Researcher: The target is signal transduction protein TRAP from Salinicoccus: MILIDKDQNYRVIIKENFASIRTNTETKYYTIIENRGDIENSGYCVLNNVYVNEGMEGPFEARFLSRQSNLDTVDGYKALRVMKSESDAYYVILSLWEEEEDFHNWQNSTQYQSTHKKRGTQSGLDRDVVDRAQSFNFRFSLGGE

The starting antibody Fv, numbered sequentially along each chain, is: VH: QVQLQESGPGLVKPSETLSLTCTVSGFLISGIVWHWVRQAPGKGLEWLGVITSKGASHYNTPFTSRLTISVDTSKNQFSLKLSSVTAADTAVYYCARFSDADPDHWGQGTLVTVSS VL: EIVLTQSPDFQSVTPKEKVTITCRASQSVGKYLHWYQQKPDQSPKLLIKHASTLESGIPSRFSGSGSGTDFTLTINSLEAEDAATYYCQQDYDLDLTFGQGTKLEIK

Structure prediction before any mutation:
């Protein structure tokens, strides 16, 4: 399955538990460690690039997997892939949505804010596990060629 | 300096399993993906498959039922097994690393002949 | 499967002449097409990455052009050492494919 950005900036290729993300400057490879829902080249794709601090891979994977069930009840949610980088400290959380509006509605929801509220706090475990300054996301509409 | 070296039996009997190992030196295989490519005598290049250091793999469609690629990070090696071989599997087998940013690295190739 | 078709299969050429080799993809591969040189009993050697980017250490007489489905490798002033078989290869998909090859010989 190939997920293609309508604007041609991102290409995500998924073959079973193996994935690649190609940008204009590089291709990076990933092992898929969790998957939900069916992938198709339509809708809206979010790639959340999470930098995991050295030695915190186990804690990150355990805590993330315990949280993901909240997305199963979200309107417009289609699929999830948790992808571990083969070359650096990043994990990519791929989420697929029916429409861009569905993702924005979720972002503005109480459910999203409750899940992510502790991410930047002093007592938040996310600061010990995740480097937010090096974390970023990409978002794009699918349907390119 | 990265070096790849194929090793294994040069002669395999029909219906048996072809088994090759790629030993990587000058670079750890963790964090990188690794490829197998073959070339029958007088023929073109044929991609066989790819593996991650964590053991996720993807195979060229004609080989999905016969091909196994595996990795042993403790030995800095990855391996190929091709079952039920015939004379059509006679080829030079290459292990390789492809990269967008870095030069390609290829092994020197090893000829495997399938013959009684 | 993305099929790559090269032309010609074989060409006998005179030194210092311009040589053009084409590669046509069965579907668009964007710029994810690469050119390799292979001499007898040697491993393939990457010449051109991403349709037109010359690899370090490759002579400037080699160039590549094209995108989508139609690609060209050019050798502007052929040298005797350029006698080899040339392959195009795509990595647009994880299912990598090679062209059938173009053999160049020097007359």
């Amino acid at each position: 399955m190939i997920l293609i950005d309508k604007d041609q900036n991102y290409r995500v290729i998924i073959k079973e538990n193996f994935a690649s993300i190609r940008t204009n400057t590089e291709t990076k490879y990933y092992t898929i460690i969790e998957n939900r829902g069916d992938i198709e080249n339509s809708g809206y794709c979010v790639l959340n690039n999470v930098y995991v601090n050295e030695g915190m891979e186990g804690p990150f994977e355990a805590r993330f997997l315990s949280r993901q069930s909240n997305l199963d009840t979200v309107d417009g949610y289609k699929a999830l892939r948790v992808m571990k980088s083969e070359s650096d400290a990043y994990y990519v959380i791929l989420s697929l949505w029916e429409e861009e509006e569905d993702f924005h509605n979720w972002q503005n929801s109480t459910q999203y804010q409750s899940t992510h509220k502790k991410r930047g706090t002093q007592s938040g475990l996310d600061r010990d596990v995740v480097d937010r300054a090096q974390s970023f996301n990409f978002r794009f509409s699918l349907g390119g060629e | 300096q990265v070096q790849l070296q194929e090793s294994g039996p040069g002669l395999v009997k029909p219906s048996e399993t072809l088994s090759l190992t790629c030993t990587v030196s000058g670079f750890l295989i963790s964090g990188i993906v690794w490829h197998w490519v073959r070339q029958a005598p007088g023929k073109g290049l044929e991609w066989l498959g790819v593996i991650t250091s964590k053991g996720a793999s993807h195979y060229n469609t004609p080989f999905t039922s016969r091909l196994t690629i595996s990795v042993d990070t403790s030995k800095n090696q990855f391996s190929l097994k091709l079952s039920s071989v015939t004379a059509a599997d006679t080829a030079v087998y290459y292990c390789a690393r492809f990269s967008d940013a870095d030069p390609d690295h290829w092994g020197q190739g090893t000829l495997v002949t399938v013959s009684s | 499967e993305i099929v790559l078709t090269q032309s010609p299969d074989f060409q006998s050429v005179t030194p210092k002449e311009k040589v053009t080799i084409t590669c046509r993809a069965s579907q668009s591969v964007g710029k994810y097409l690469h050119w390799y040189q292979q001499k007898p009993d040697q491993s393939p050697k990457l010449l051109i990455k991403h349709a037109s980017t010359l690899e370090s250490g490759i002579p400037s007489r080699f160039s590549g052009s094209g995108s989508g489905t139609d690609f060209t490798l050019t050798i502007n002033s052929l040298e005797a050492e350029d006698a080899a078989t040339y392959y195009c290869q795509q990595d647009y998909d994880l299912d990598l494919t090679f062209g059938q090859g173009t053999k160049l010989e020097i007359k």

All structures and effects discussed here come from computation, not experiment.

Do heavy-chain I32->N and A56->G favour or disfavour complex formation?

Modeller: They strongly favour it in the prediction, giving our working design. In CDR-H1, I32 only grazes target E86, whereas N32 and neighbouring G31 make backbone hydrogen bonds to it. In CDR-H2, G56 gives up alanine's packing against target N17 and T31, while adjacent S57 gains a backbone bond to N17. Either replacement could drive the gain.

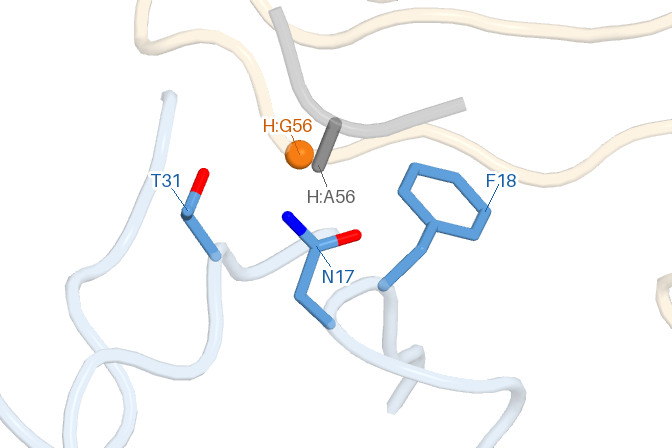
Heavy-chain A56->G beside target N17, F18 and T31, with the old side chain gray, the new orange and target residues blue. These views use one predicted model apiece and draw its polar contacts as dashes; the text counts only contacts that most of the models share.

Researcher: Quick check on heavy-chain N32->H and V33->I: gain, loss, or wash?

Modeller: A predicted gain, and both carry forward. H32 keeps the backbone bond to target E86, and I33, like valine, rests against target F18 and Y29. Isoleucine may fill that aromatic patch better, though this step cannot separate the two replacements.

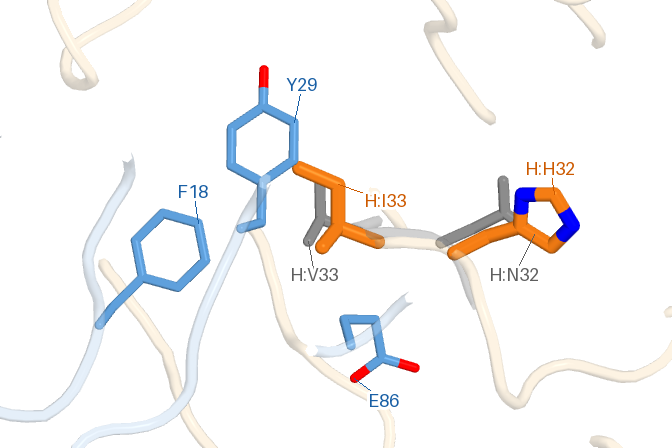
Heavy-chain V33->I and N32->H with target F18, Y29 and E86.

Researcher: Tighter or looser binding after light-chain K31->L and Y32->L, in CDR-L1?

Modeller: Much looser, as modelled. Position 31 loses its faint contact with target N24. L32 still lies against target R22, but light-chain D91 loses its backbone bond to that arginine. Perhaps tyrosine's flat ring holds R22 in place better.

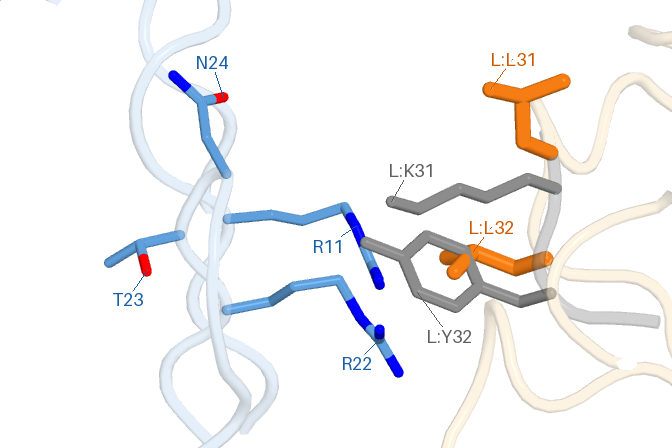
Light-chain Y32->L and K31->L near target R11, R22, T23 and N24.

Researcher: Would heavy-chain G56->A with H58->L bind less well than the working design?

Modeller: Yes, less well, by prediction. Alanine adds packing against target N17, F18 and T31, but heavy-chain S57 loses its backbone bond to N17. L58 keeps histidine's contact with target K15 and loses the one with F18.

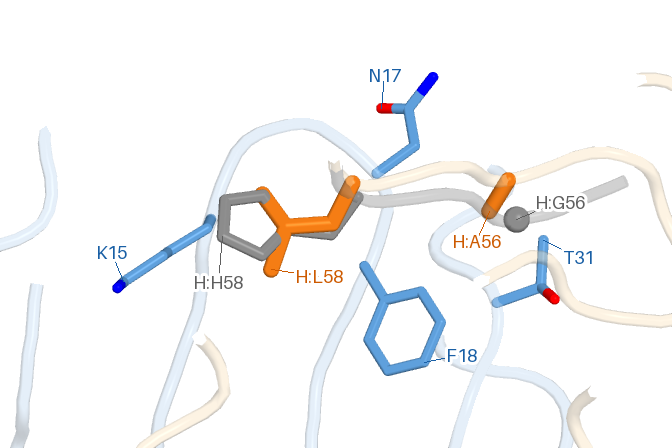
Heavy-chain G56->A and H58->L with target K15, N17, F18 and T31.

Researcher: Is complex formation favoured or disfavoured by heavy-chain G31->S and H32->N?

Modeller: Strongly disfavoured in the model. Both positions lose their backbone bonds to target E86. Since N32 makes that bond when next to glycine in the first step, serine is the likelier cause, possibly by altering the loop's shape.

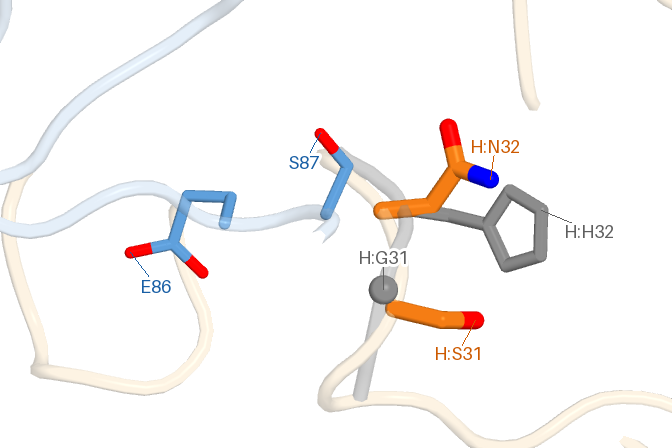
Heavy-chain G31->S and H32->N beside target E86 and S87.

Researcher: Heavy-chain I33->L with light-chain D93->E: gain, loss, or wash?

Modeller: A large predicted loss. L33 still meets target F18 and Y29. In CDR-L3, E93 loses aspartate's slight contact with target K15, and nearby D95 loses its salt bridge to that lysine. Either leucine's different branching or a disturbed light-chain loop could be responsible.

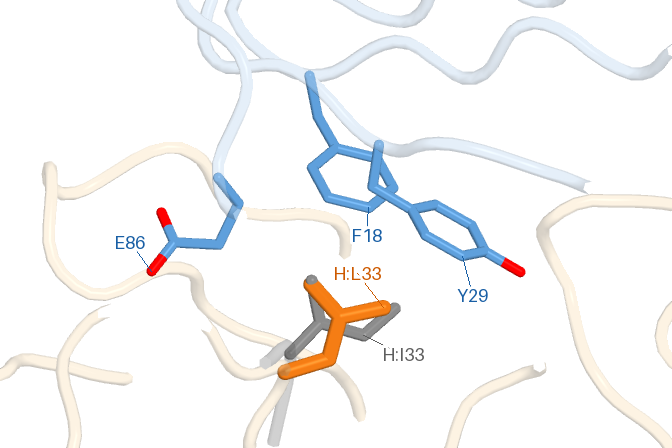
Heavy-chain I33->L with target F18, Y29 and E86.

Researcher: Tighter or looser after light-chain K31->T and L94->V?

Modeller: Neither, really, in the prediction, so the working design stands. T31 no longer brushes target N24. The shorter V94 keeps target I13 and F18 but lets go of K15 and A19. Light-chain D95 again loses its salt bridge, so that alone probably doesn't explain the previous step. Light-chain K31 also looks replaceable, which points to Y32 in the earlier double-leucine loss.

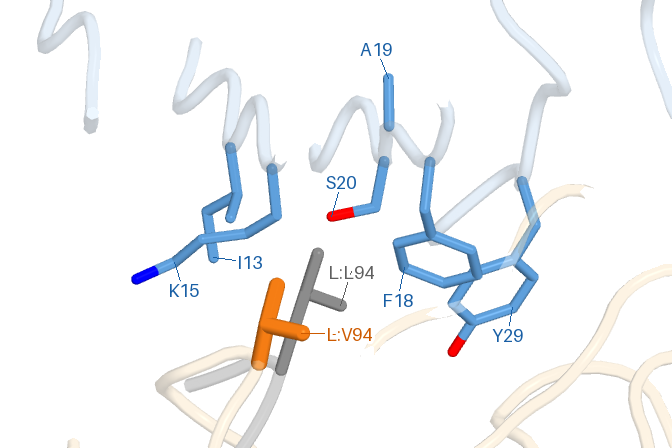
Light-chain L94->V among target I13, K15, F18 and A19.

Researcher: Would heavy-chain G56->Y with H58->Y bind less well?

Modeller: Yes, it is expected to bind far less well. The variant has no reliable placement, so its contacts are unknown. Two bulky rings may crowd the area where glycine skims target N17 and histidine meets target K15 and F18.

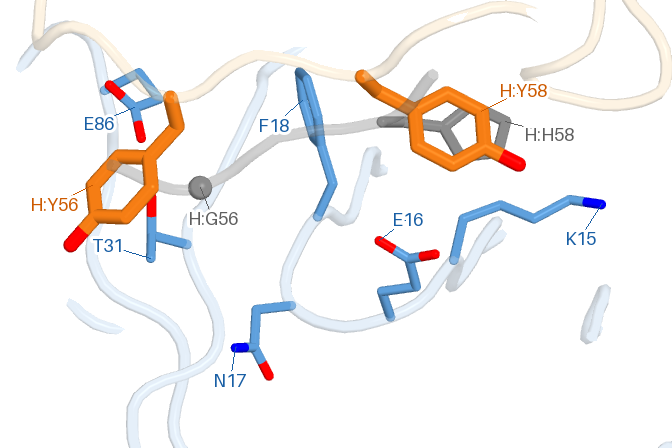
Heavy-chain G56->Y and H58->Y near target K15, N17, F18 and T31.

Researcher: Does heavy-chain T52->I, in CDR-H2, favour or disfavour the complex?

Modeller: It strongly disfavours it, as computed. Threonine touches target F18 and hydrogen-bonds to target T31. Isoleucine reaches further, adding target Y29, Y30 and E86, but has no hydroxyl for that bond, and heavy-chain H32 loses its bond to E86. Extra packing and new bonds from heavy-chain K54 apparently cannot compensate.

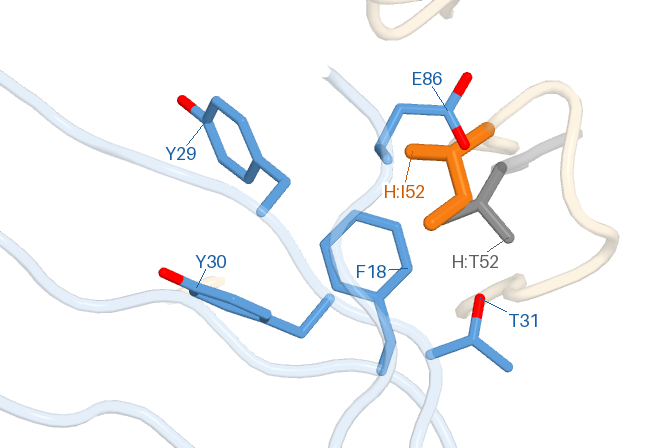
Heavy-chain T52->I with target F18, Y29, Y30, T31 and E86.

Researcher: Quick check on heavy-chain S53->R with light-chain D95->E: gain, loss, or wash?

Modeller: A large computed loss, with no dependable bound structure. In the working design, S53 bonds to target E86 through both backbone and side chain, and D95 pairs with target K15. The new charges look complementary, but the longer side chains may not fit.

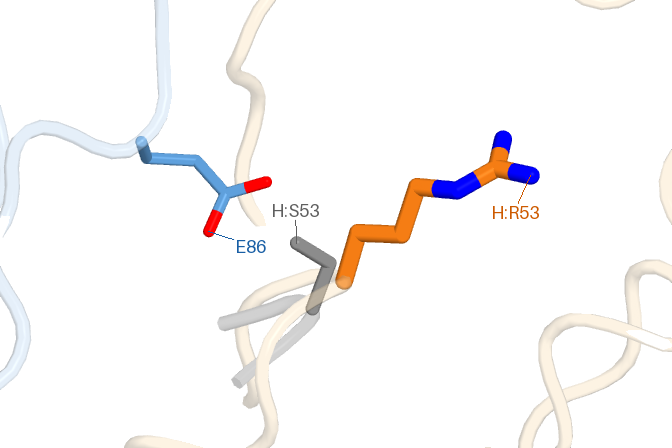
Heavy-chain S53->R beside target E86, overlaid on the working design's pose.

Researcher: Tighter or looser after heavy-chain K54->H?

Modeller: Tighter, by prediction, and it joins the working design. Lysine lies against target T31, while histidine contacts both T31 and K84. A mostly neutral ring plausibly suits that target lysine better than another positive charge. Elsewhere, heavy-chain D100 gains a backbone bond to target Y29, and light-chain L94 reaches target S20.

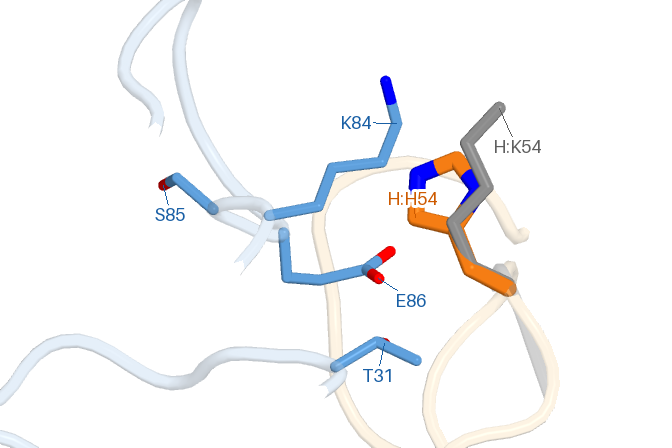
Heavy-chain K54->H with target T31, K84, S85 and E86.

Researcher: Would heavy-chain G55->L bind less well than that design?

Modeller: No, about as well in the model, and G55 stays. Both residues bond to target N17 through the backbone, and leucine's side chain adds no contact.

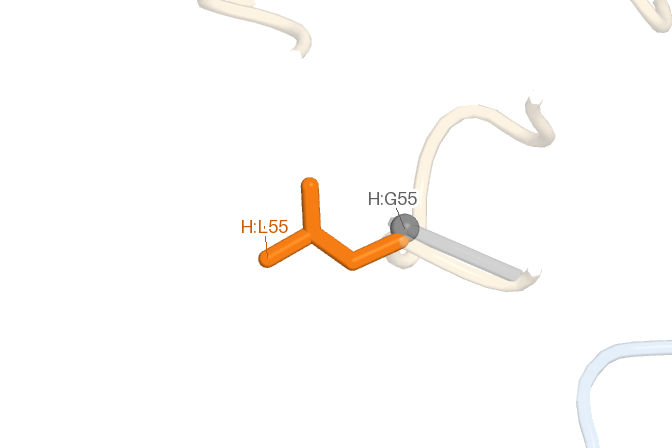
Heavy-chain G55->L, with no target residue close enough to draw.

Researcher: Is complex formation favoured or disfavoured by heavy-chain S57->T?

Modeller: Neither; predicted formation is essentially unaffected, so serine remains. Threonine keeps the backbone bond to target N17. Heavy-chain G55 loses its own, apparently at little cost.

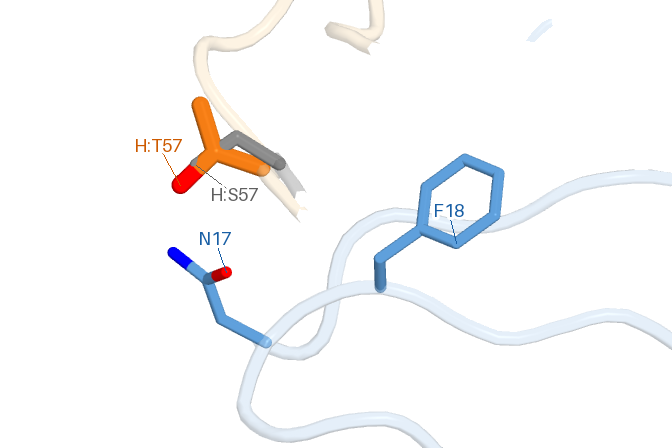
Heavy-chain S57->T beside target N17 and F18.

Researcher: Heavy-chain G56->S: gain, loss, or wash?

Modeller: A large predicted loss. Where glycine hardly touches, serine bonds to the backbone of target N17 and contacts target T31. However, heavy-chain G55 and S57 both lose their bonds to N17, and heavy-chain D100 loses its salt bridge to target R22. Together with the alanine and tyrosine variants, this suggests the loop needs glycine's small size or backbone freedom here.

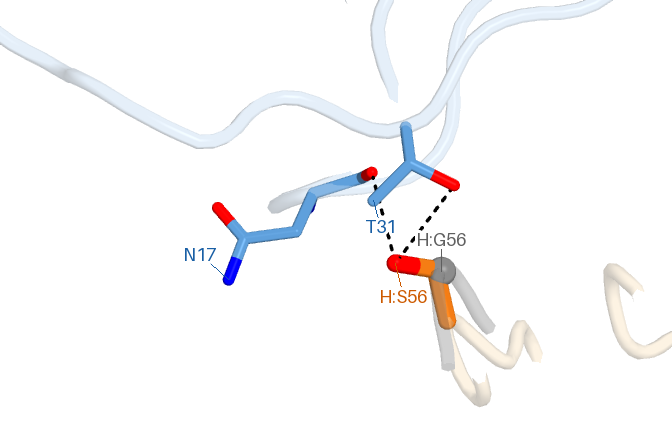
Heavy-chain G56->S with target N17 and T31.

Researcher: Tighter or looser after light-chain Y92->Q, in CDR-L3?

Modeller: Neither, as modelled, and tyrosine stays. Glutamine gives up the ring's packing against target R11 but retains the backbone bond to target R22, so the ring seems dispensable.

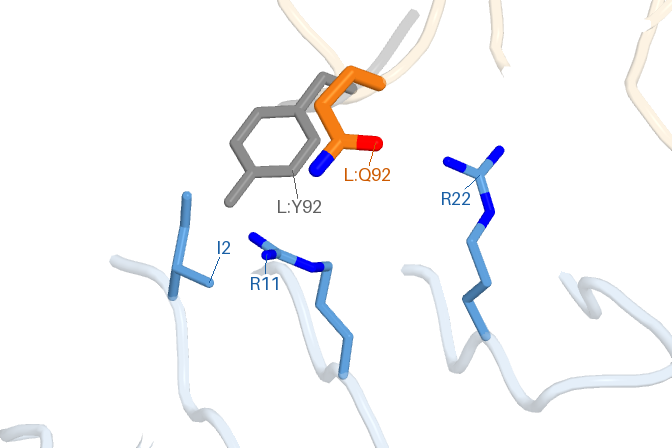
Light-chain Y92->Q near target I2, R11 and R22.

Researcher: Would heavy-chain T52->D with light-chain D95->T bind less well?

Modeller: Yes, far less well by prediction, and its position on the target is too uncertain to read contacts. Aspartate would put a charge where T52 meets target F18 and T31, near acidic E86, and threonine cannot reproduce D95's salt bridge to target K15. Either could contribute.

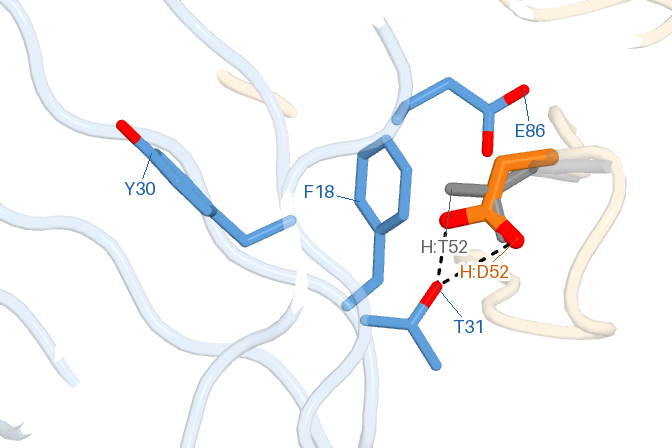
Heavy-chain T52->D with target F18, Y30, T31 and E86.

Researcher: Which design comes out best overall?

Modeller: The one carrying heavy-chain I32->H, V33->I, K54->H and A56->G, with the light chain unchanged. It is predicted to bind far better than the start, with a confidently modelled interface: VH: QVQLQESGPGLVKPSETLSLTCTVSGFLISGHIWHWVRQAPGKGLEWLGVITSHGGSHYNTPFTSRLTISVDTSKNQFSLKLSSVTAADTAVYYCARFSDADPDHWGQGTLVTVSS VL: EIVLTQSPDFQSVTPKEKVTITCRASQSVGKYLHWYQQKPDQSPKLLIKHASTLESGIPSRFSGSGSGTDFTLTINSLEAEDAATYYCQQDYDLDLTFGQGTKLEIK

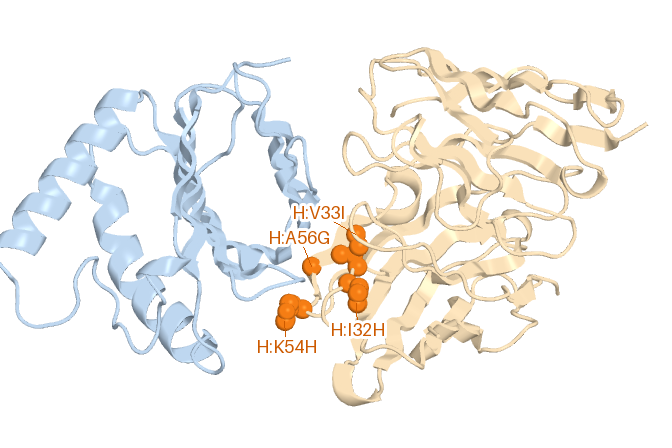
The final complex, with the target pale blue, the binder pale orange and side chains that differ from the start as orange spheres.

Researcher: What does this target want from a binder?

Modeller: The predictions favour hydrophobic side chains around target F18, supplied by heavy-chain I33 and V50 and light-chain L94, with closely fitted polar contacts nearby. On the heavy chain, that means G31, H32 and a small S53 bonding to target E86, a hydroxyl at 52 for target T31, histidine at 54 against target K84, and glycine at 56 so that the neighbouring backbone can reach target N17.

Target R22 sits against aromatic light-chain Y32 and pairs with two aspartates, heavy-chain D100 and light-chain D91, though neither aspartate is varied here. Target K15 meets heavy-chain H58 and light-chain D95.

Heavy-chain 55 and 57 and light-chain 31, 92 and 94 each tolerate a replacement without predicted gain. The predictions argue against a side chain at heavy-chain 56 or trading away the hydroxyl at 52. Less certainly, since those replacements come paired, they also discourage enlarging heavy-chain 31 or 53, placing leucine at heavy-chain 33, or removing the ring at light-chain 32.